Interviewer: The target is a DUF1722 domain-containing protein from Paenibacillus.

Target sequence: MNQAPQAIPSHLINDRYWKGTLHLFLNHGKLSRFLTDDFIDLQSARIAGDKLKRISAPWSQSEKFLLNLALHLFNERHKVNLSDMDYLDPHNKALAFEALRLRFG

Starting nanobody sequence: EVQLLESGGGEVQPGGSLRLSCAASGFTISIFVMSWYRQAPGKQREWVSTIHVAGGTEYAESVKGRFTISRDNAKNTLYLQMSSLRAEDTAVYYCAAVGIDYSRPKLLHYWGQGTLVTVKP

The predicted pose of the binder on its target:
């Protein structure tokens, strides 16, 4: 029997490293397919970033950028080139700006 | 108790229309990624459409232009408006939800029981 979700705890909502990353995973079509325990472990605070990067090899330039942004906002060792935002359509560009606002705003 | 309950399936002629509904209880759909999947007899379940937390929508190429996903957050109900139906759309259609329980924390995955859509002459 599934338990009803509780109100969102403030420490995860206010964790600036998770806020932007989860916004991208919850709102981008390709990324949302990887909202599974295989890739995102909220309890151990881990994301399988290297595995996701390998899976993303055939993705479009915009999809790769949004993955790299999601990983970077969580763990800065994943680097992004902001000029690659030029590959984003208006919808995906708005997602990227909101993720940046959630992380740094 | 969490439940997703699909309805609106049935038999329809080619070129016809149906609207599927998925009534959710026990959680709030507006904070979940909500999707429709379908499974034809003898085939693997396939993704049909998704509406994201912020309202963005995505469609499989096979249904783009013919199907429209939407939700009514006040009624906690997800919809799939299907038009220009074809024989290959015959399948059991499932509602699915993915979200986060921040209190435990963990990912939440919910599935409905499915509703059958049959396209026949």

Designer: All structures and outcomes here are computed predictions, untested by experiment.

Interviewer: The first round is V33Y/E58S/Y102F/L107N, numbering each chain sequentially. What do the original residues touch, and what happens?

Designer: Binder Val33 in CDR1 meets target Leu26, and Glu58 in CDR2 meets target Gly29. In CDR3, Tyr102 contacts target Ile8, and Leu107 target Leu35 and Thr36. The variant ranks far worse, with no reliable pose, and no single replacement can be blamed.

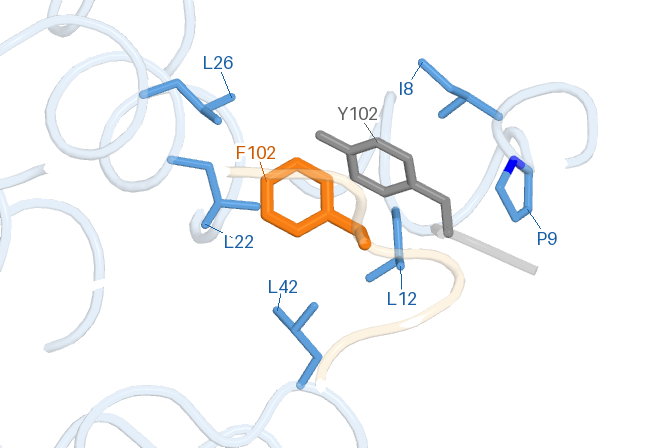
Y102F on the earlier pose, with the old side chain gray, the new one orange, and target residues including Ile8 and Leu22 blue. Each close-up shows one of several predicted models, with close polar atoms joined by dashes; some don't hold up in repeat predictions, and the text doesn't count them.

Interviewer: What about V33Y/V53Q/K106Y/Y110Q?

Designer: Binder Val33 and Val53 rest against target Leu26, with the Val53 backbone hydrogen-bonded to target Asn27. Lys106 grazes target Leu42, and Tyr110 contacts target Asn2 and Gln3. The predicted effect is strongly negative, leaving the binding mode uncertain. Larger side chains may crowd Leu26.

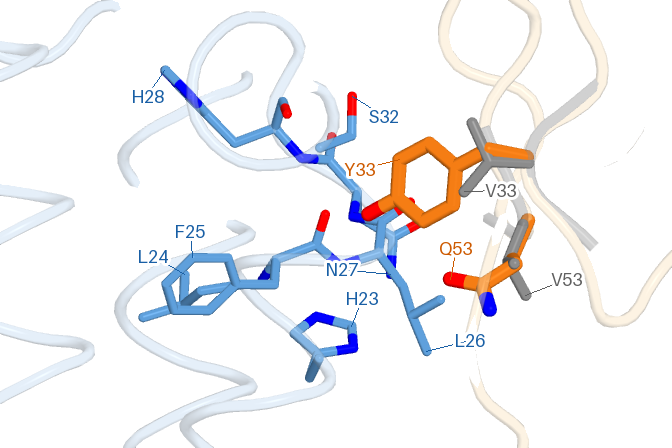
V33Y/V53Q overlaid on the earlier pose, near target Leu26, Asn27 and Ser32.

Interviewer: And V53T/D101F?

Designer: Binder Val53 sits on target Leu26, while Asp101 in CDR3 only brushes target Gln6. This scores far below the start and docks unconvincingly. Threonine's hydroxyl may suit a greasy contact poorly, or the new ring may disturb CDR3.

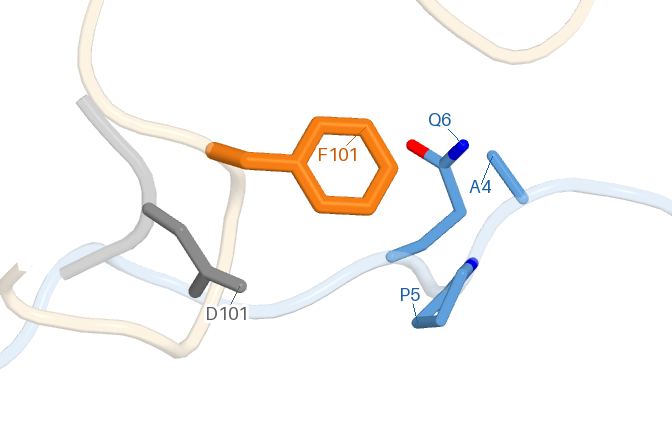
D101F beside target Ala4, Pro5 and Gln6.

Interviewer: What does V33S do alone?

Designer: It replaces the valine against target Leu26, and is predicted to be strongly deleterious. No dependable pose emerges. Serine probably offers that leucine too little nonpolar surface.

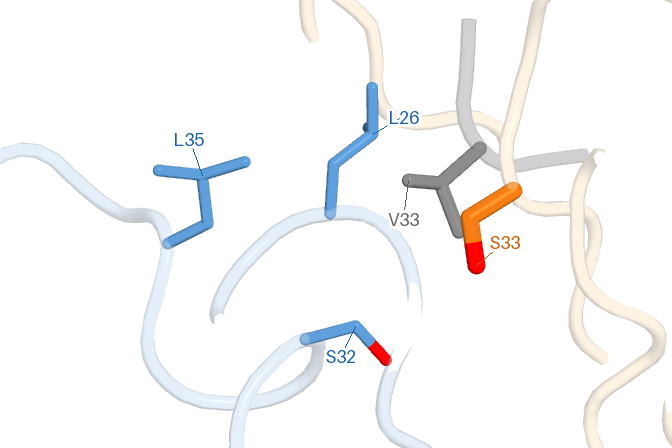
V33S with target Leu26, Ser32 and Leu35.

Interviewer: How does R104Y fare?

Designer: Arg104 in CDR3 hydrogen-bonds through its backbone to target Gln43. Tyrosine ranks far worse, without a credible pose. A backbone contact doesn't explain that, though the side chain's charge or flexibility may matter.

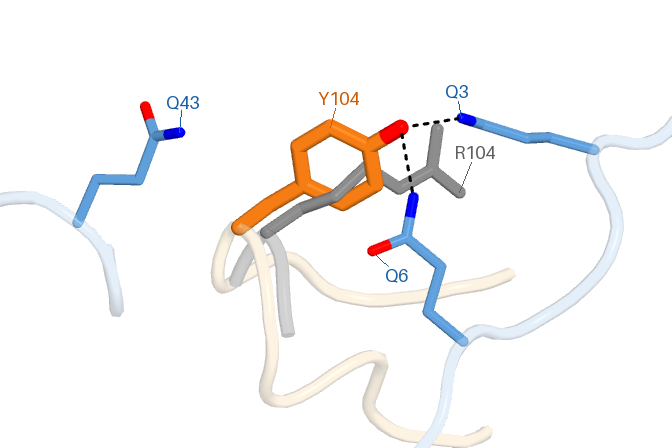
R104Y with target Gln3, Gln6 and Gln43.

Interviewer: What happens with H52N/G56N?

Designer: In CDR2, His52 hydrogen-bonds to the target's Leu26 backbone and lies against Asn27 and His28, while Gly56 skims target His91. The pair is predicted to be beneficial and becomes the working design. The pose shifts, with Asn52 hydrogen-bonding to target Ser32 and the backbones of Asn27 and His28, and binder Asn56 also bonding to that Asn27 backbone. Binder His109 loses its bond to target Leu35. Compact amides plausibly suit this stretch of backbone, though neither replacement is isolated.

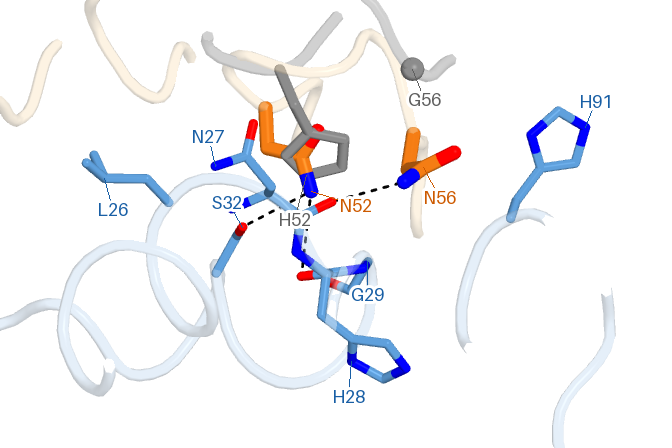
H52N/G56N with target Asn27, His28, Ser32 and His91.

Interviewer: And Y102S on that background?

Designer: Binder Tyr102 now makes only glancing contact with target Leu22 and Leu26. Serine ranks better and is kept. It hardly reaches target Pro9 and His11, but binder Ile31 and Val53 gain contact with target Ala7, and binder Ile100 trades target Leu26 for Pro9. Removing the ring may let the target's N-terminal stretch settle closer.

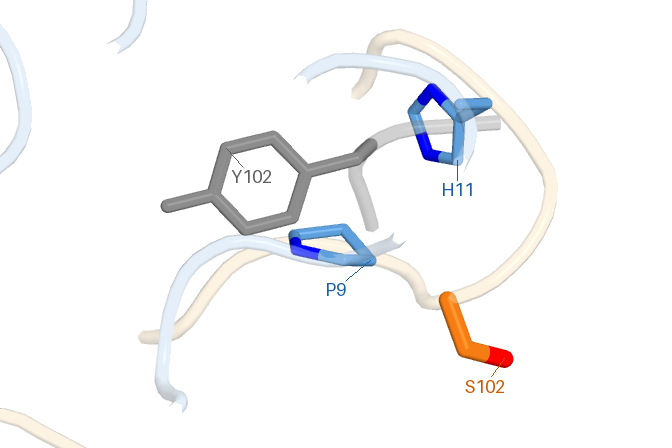
Y102S near target Pro9 and His11, with the old binder laid onto the new pose.

Interviewer: What about V53K/I100Y?

Designer: Binder Val53 contacts target Ala7 and Leu26, and Ile100 nestles among target Pro9, Leu22 and Leu42. The pair is predicted to destabilize the complex severely, and no trustworthy pose remains. These nonpolar sites may reject the charge, the larger ring, or both.

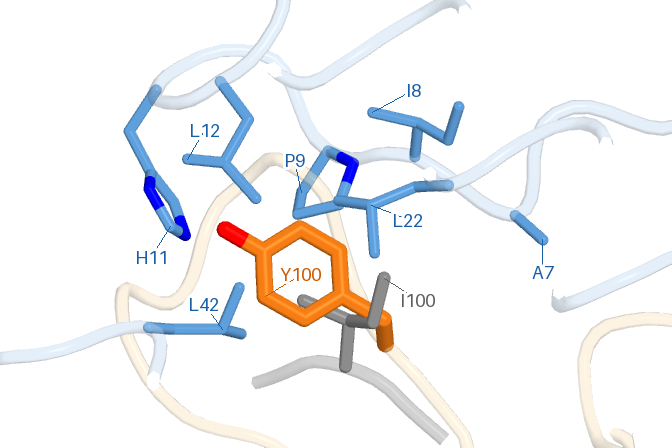
I100Y on the earlier pose, among target Pro9, Leu22 and Leu42.

Interviewer: How does N56S/S103K/R104K/K106R compare?

Designer: Binder Asn56 hydrogen-bonds to target Asn27 and His91. Ser103 brushes target His11, which the binder's Arg104 backbone bonds to, and Lys106 grazes target Leu42. This scores above the working design, so all four carry forward. Ser56 keeps the His91 bond but loses the one to Asn27, and the three CDR3 positions keep their contacts. CDR3 gains a positive charge, but the contacts don't explain the improvement.

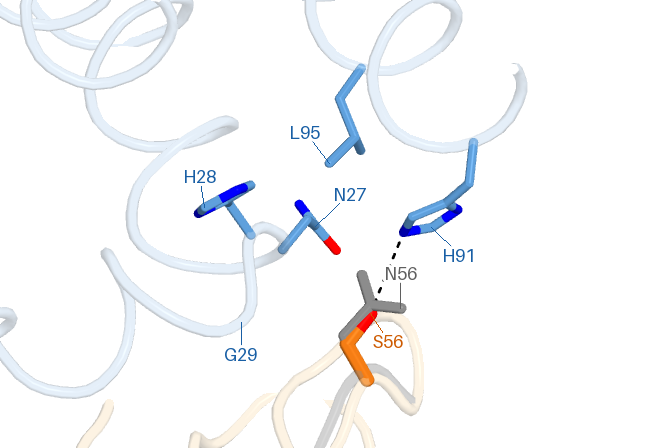
N56S with target Asn27 and His91.

Interviewer: And I31E/I100W/P105S/R106F?

Designer: Ile31 in CDR1 lies along target Pro5, Gln6 and Ala7. In CDR3, Ile100 meets target Pro9 and Leu22, Pro105 meets target Leu42 and Gln43, and Arg106 skims that leucine. The predicted effect is heavily negative, with no clear placement. Disturbing several nonpolar contacts together is a likely cause.

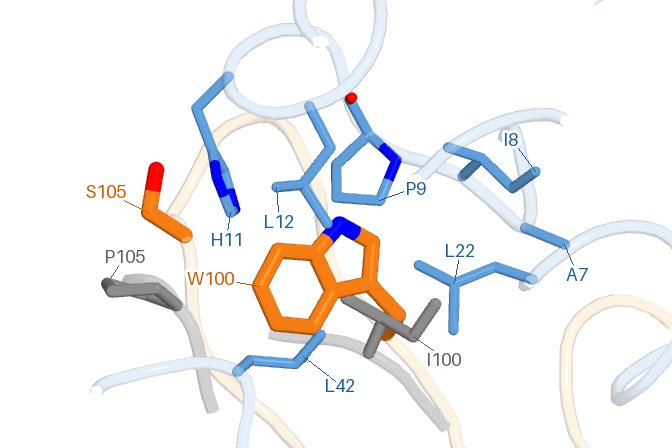
I100W/P105S on the earlier pose, near target Pro9, Leu22 and Leu42.

Interviewer: What comes of P105M/L107V?

Designer: Both binder residues touch target Leu42. Pro105 also pairs backbones with target Gln43, while Leu107 covers target Leu35 and Thr36. The variant ranks far worse, and its pose is unresolved. Both replacements are hydrophobic, which suggests that shape matters here too.

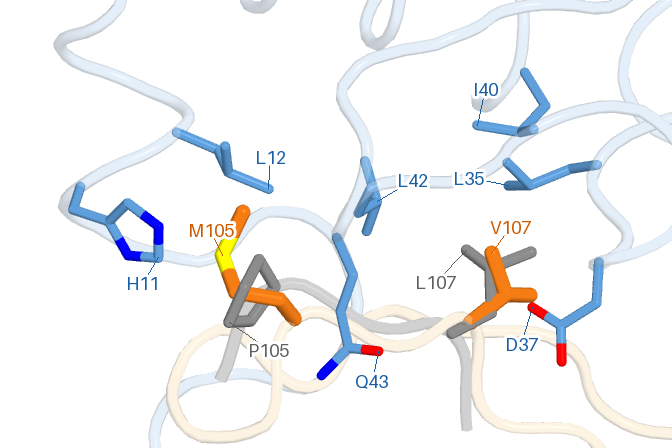
P105M/L107V with target Leu35, Leu42 and Gln43.

Interviewer: And P105H by itself?

Designer: Replacing the proline against target Leu42 and Gln43 is predicted to be deleterious, though less drastically. Histidine only grazes those residues and target Asp15, and the backbone bond disappears. The pose shifts, and binder Glu58 gains a salt bridge to target Lys30 while binder Ile31 leaves target Pro5 and Gln6. Proline's rigid ring probably holds CDR3 in position.

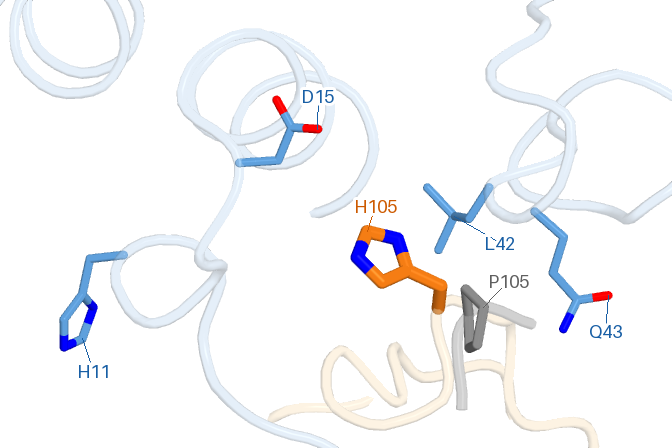
P105H with target Asp15, Leu42 and Gln43.

Interviewer: What about V33S/N52L/V53K/A54S?

Designer: Binder Val33, Asn52 and Val53 gather around target Leu26, and Ala54 contacts target Asn27. This scores far below the working design, with no reliable docking. Leucine cannot make asparagine's side-chain hydrogen bonds, although V33S, already harmful alone in the starting design, might account for the loss.

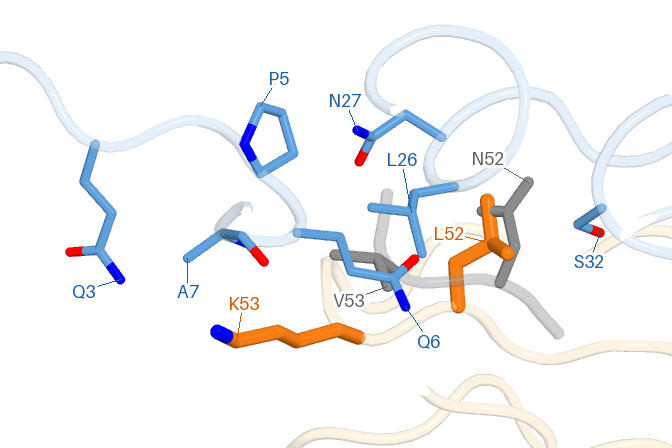
N52L/V53K with target Ala7, Leu26, Asn27 and Ser32.

Interviewer: How does L107R do?

Designer: Binder Leu107 sits against target Leu35, Thr36 and Leu42. Arginine is predicted to destabilize the complex greatly, and no convincing pose appears. Burying a charge between those leucines is probably costly.

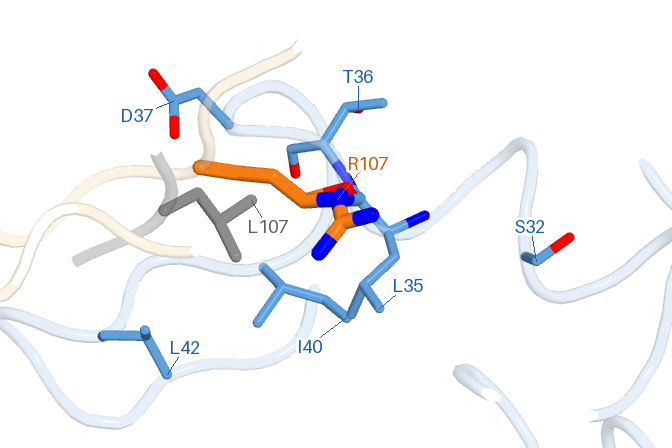
L107R with target Leu35, Thr36 and Leu42.

Interviewer: And S102T/R106S?

Designer: Binder Ser102 lightly touches target Pro9 and His11, as Arg106 does target Leu42. The pair ranks far worse. Thr102 has no steady contact, and Ser106 still skims Leu42. Binder Ile31 loses target Gln6, and binder Leu107 loses Leu42. These small changes hardly explain so large a drop, though loop shape or lost charge may contribute.

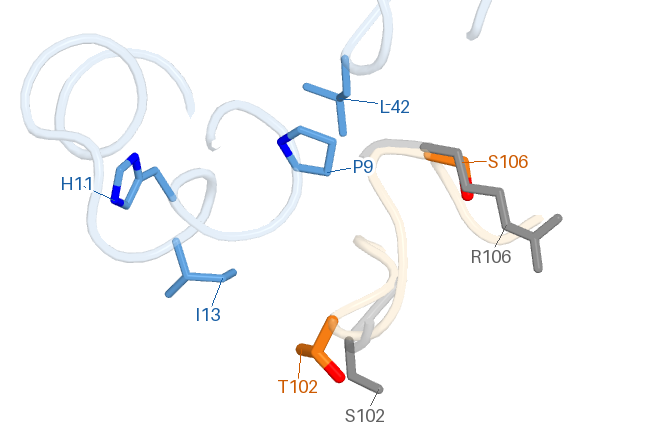
S102T/R106S with target Pro9, His11 and Leu42.

Interviewer: What happens with T28N/T50V/N52D/V53I?

Designer: Thr28 in CDR1 contacts target Pro5. In CDR2, Thr50 brushes target Arg33, Asn52 bonds to target Asn27, His28 and Ser32, and Val53 meets target Ala7 and Leu26. The set is predicted to be strongly deleterious. Asn28 loses Pro5, Val50 grazes target Gly29 and Ser32, and Ile53 keeps Leu26 but loses Ala7. Asp52 bonds to the target's His28 and Gly29 backbones. Aspartate lacks asparagine's hydrogen-bond donor, which may matter, but its effect isn't isolated.

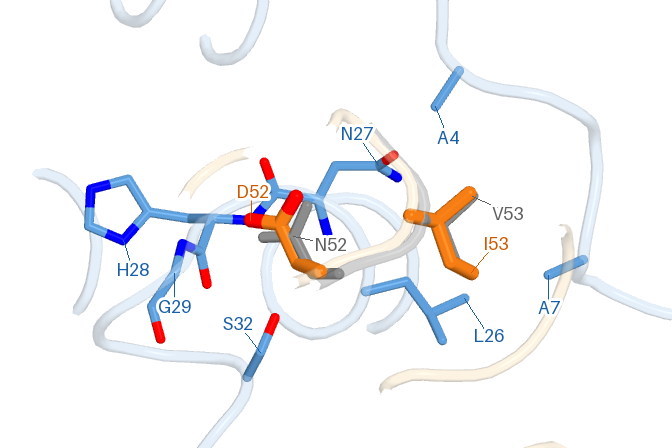
N52D/V53I with target Leu26, Asn27, His28 and Gly29.

Interviewer: Which design is best overall?

Designer: The one carrying H52N/G56S/Y102S/S103K/R104K/K106R, which ranks far better than the start and has a confidently predicted interface.

Final sequence: EVQLLESGGGEVQPGGSLRLSCAASGFTISIFVMSWYRQAPGKQREWVSTINVAGSTEYAESVKGRFTISRDNAKNTLYLQMSSLRAEDTAVYYCAAVGIDSKKPRLLHYWGQGTLVTVKP

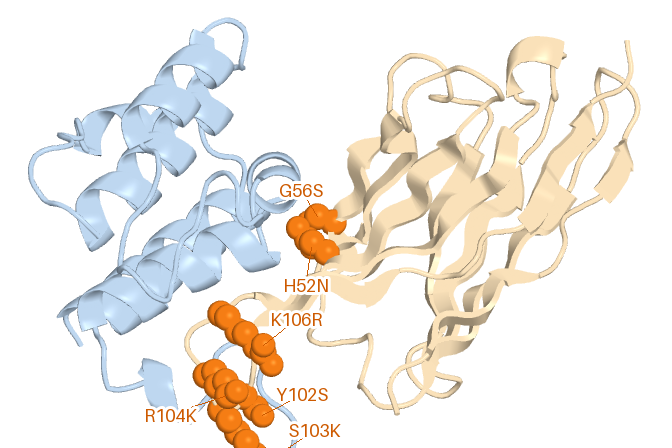
The whole final complex, with the target pale blue, the binder pale orange, and side chains that differ from the start as orange spheres.

Interviewer: So what does this target want from a binder?

Designer: The predictions favor modestly sized nonpolar side chains on its hydrophobic patches: Val33 and Val53 around target Leu26, Ile31 along target Pro5 to Ala7, Ile100 against target Pro9 and Leu22, and Pro105 and Leu107 around target Leu42 and Leu35. Single replacements support Val33, Pro105 and Leu107 most directly.

They also favor compact, neutral hydrogen-bonding groups in CDR2, with Asn52 facing target Asn27, His28 and Ser32, and Ser56 facing target His91, although that evidence comes from combined replacements. In CDR3, they prefer serine to tyrosine at 102 and accept arginine or lysine at 104.

They disfavor serine at binder position 33, tyrosine at 104, histidine at 105 and arginine at 107. Aromatic rings at 100 and substitutes for Val53 also look risky, but appear only alongside other changes.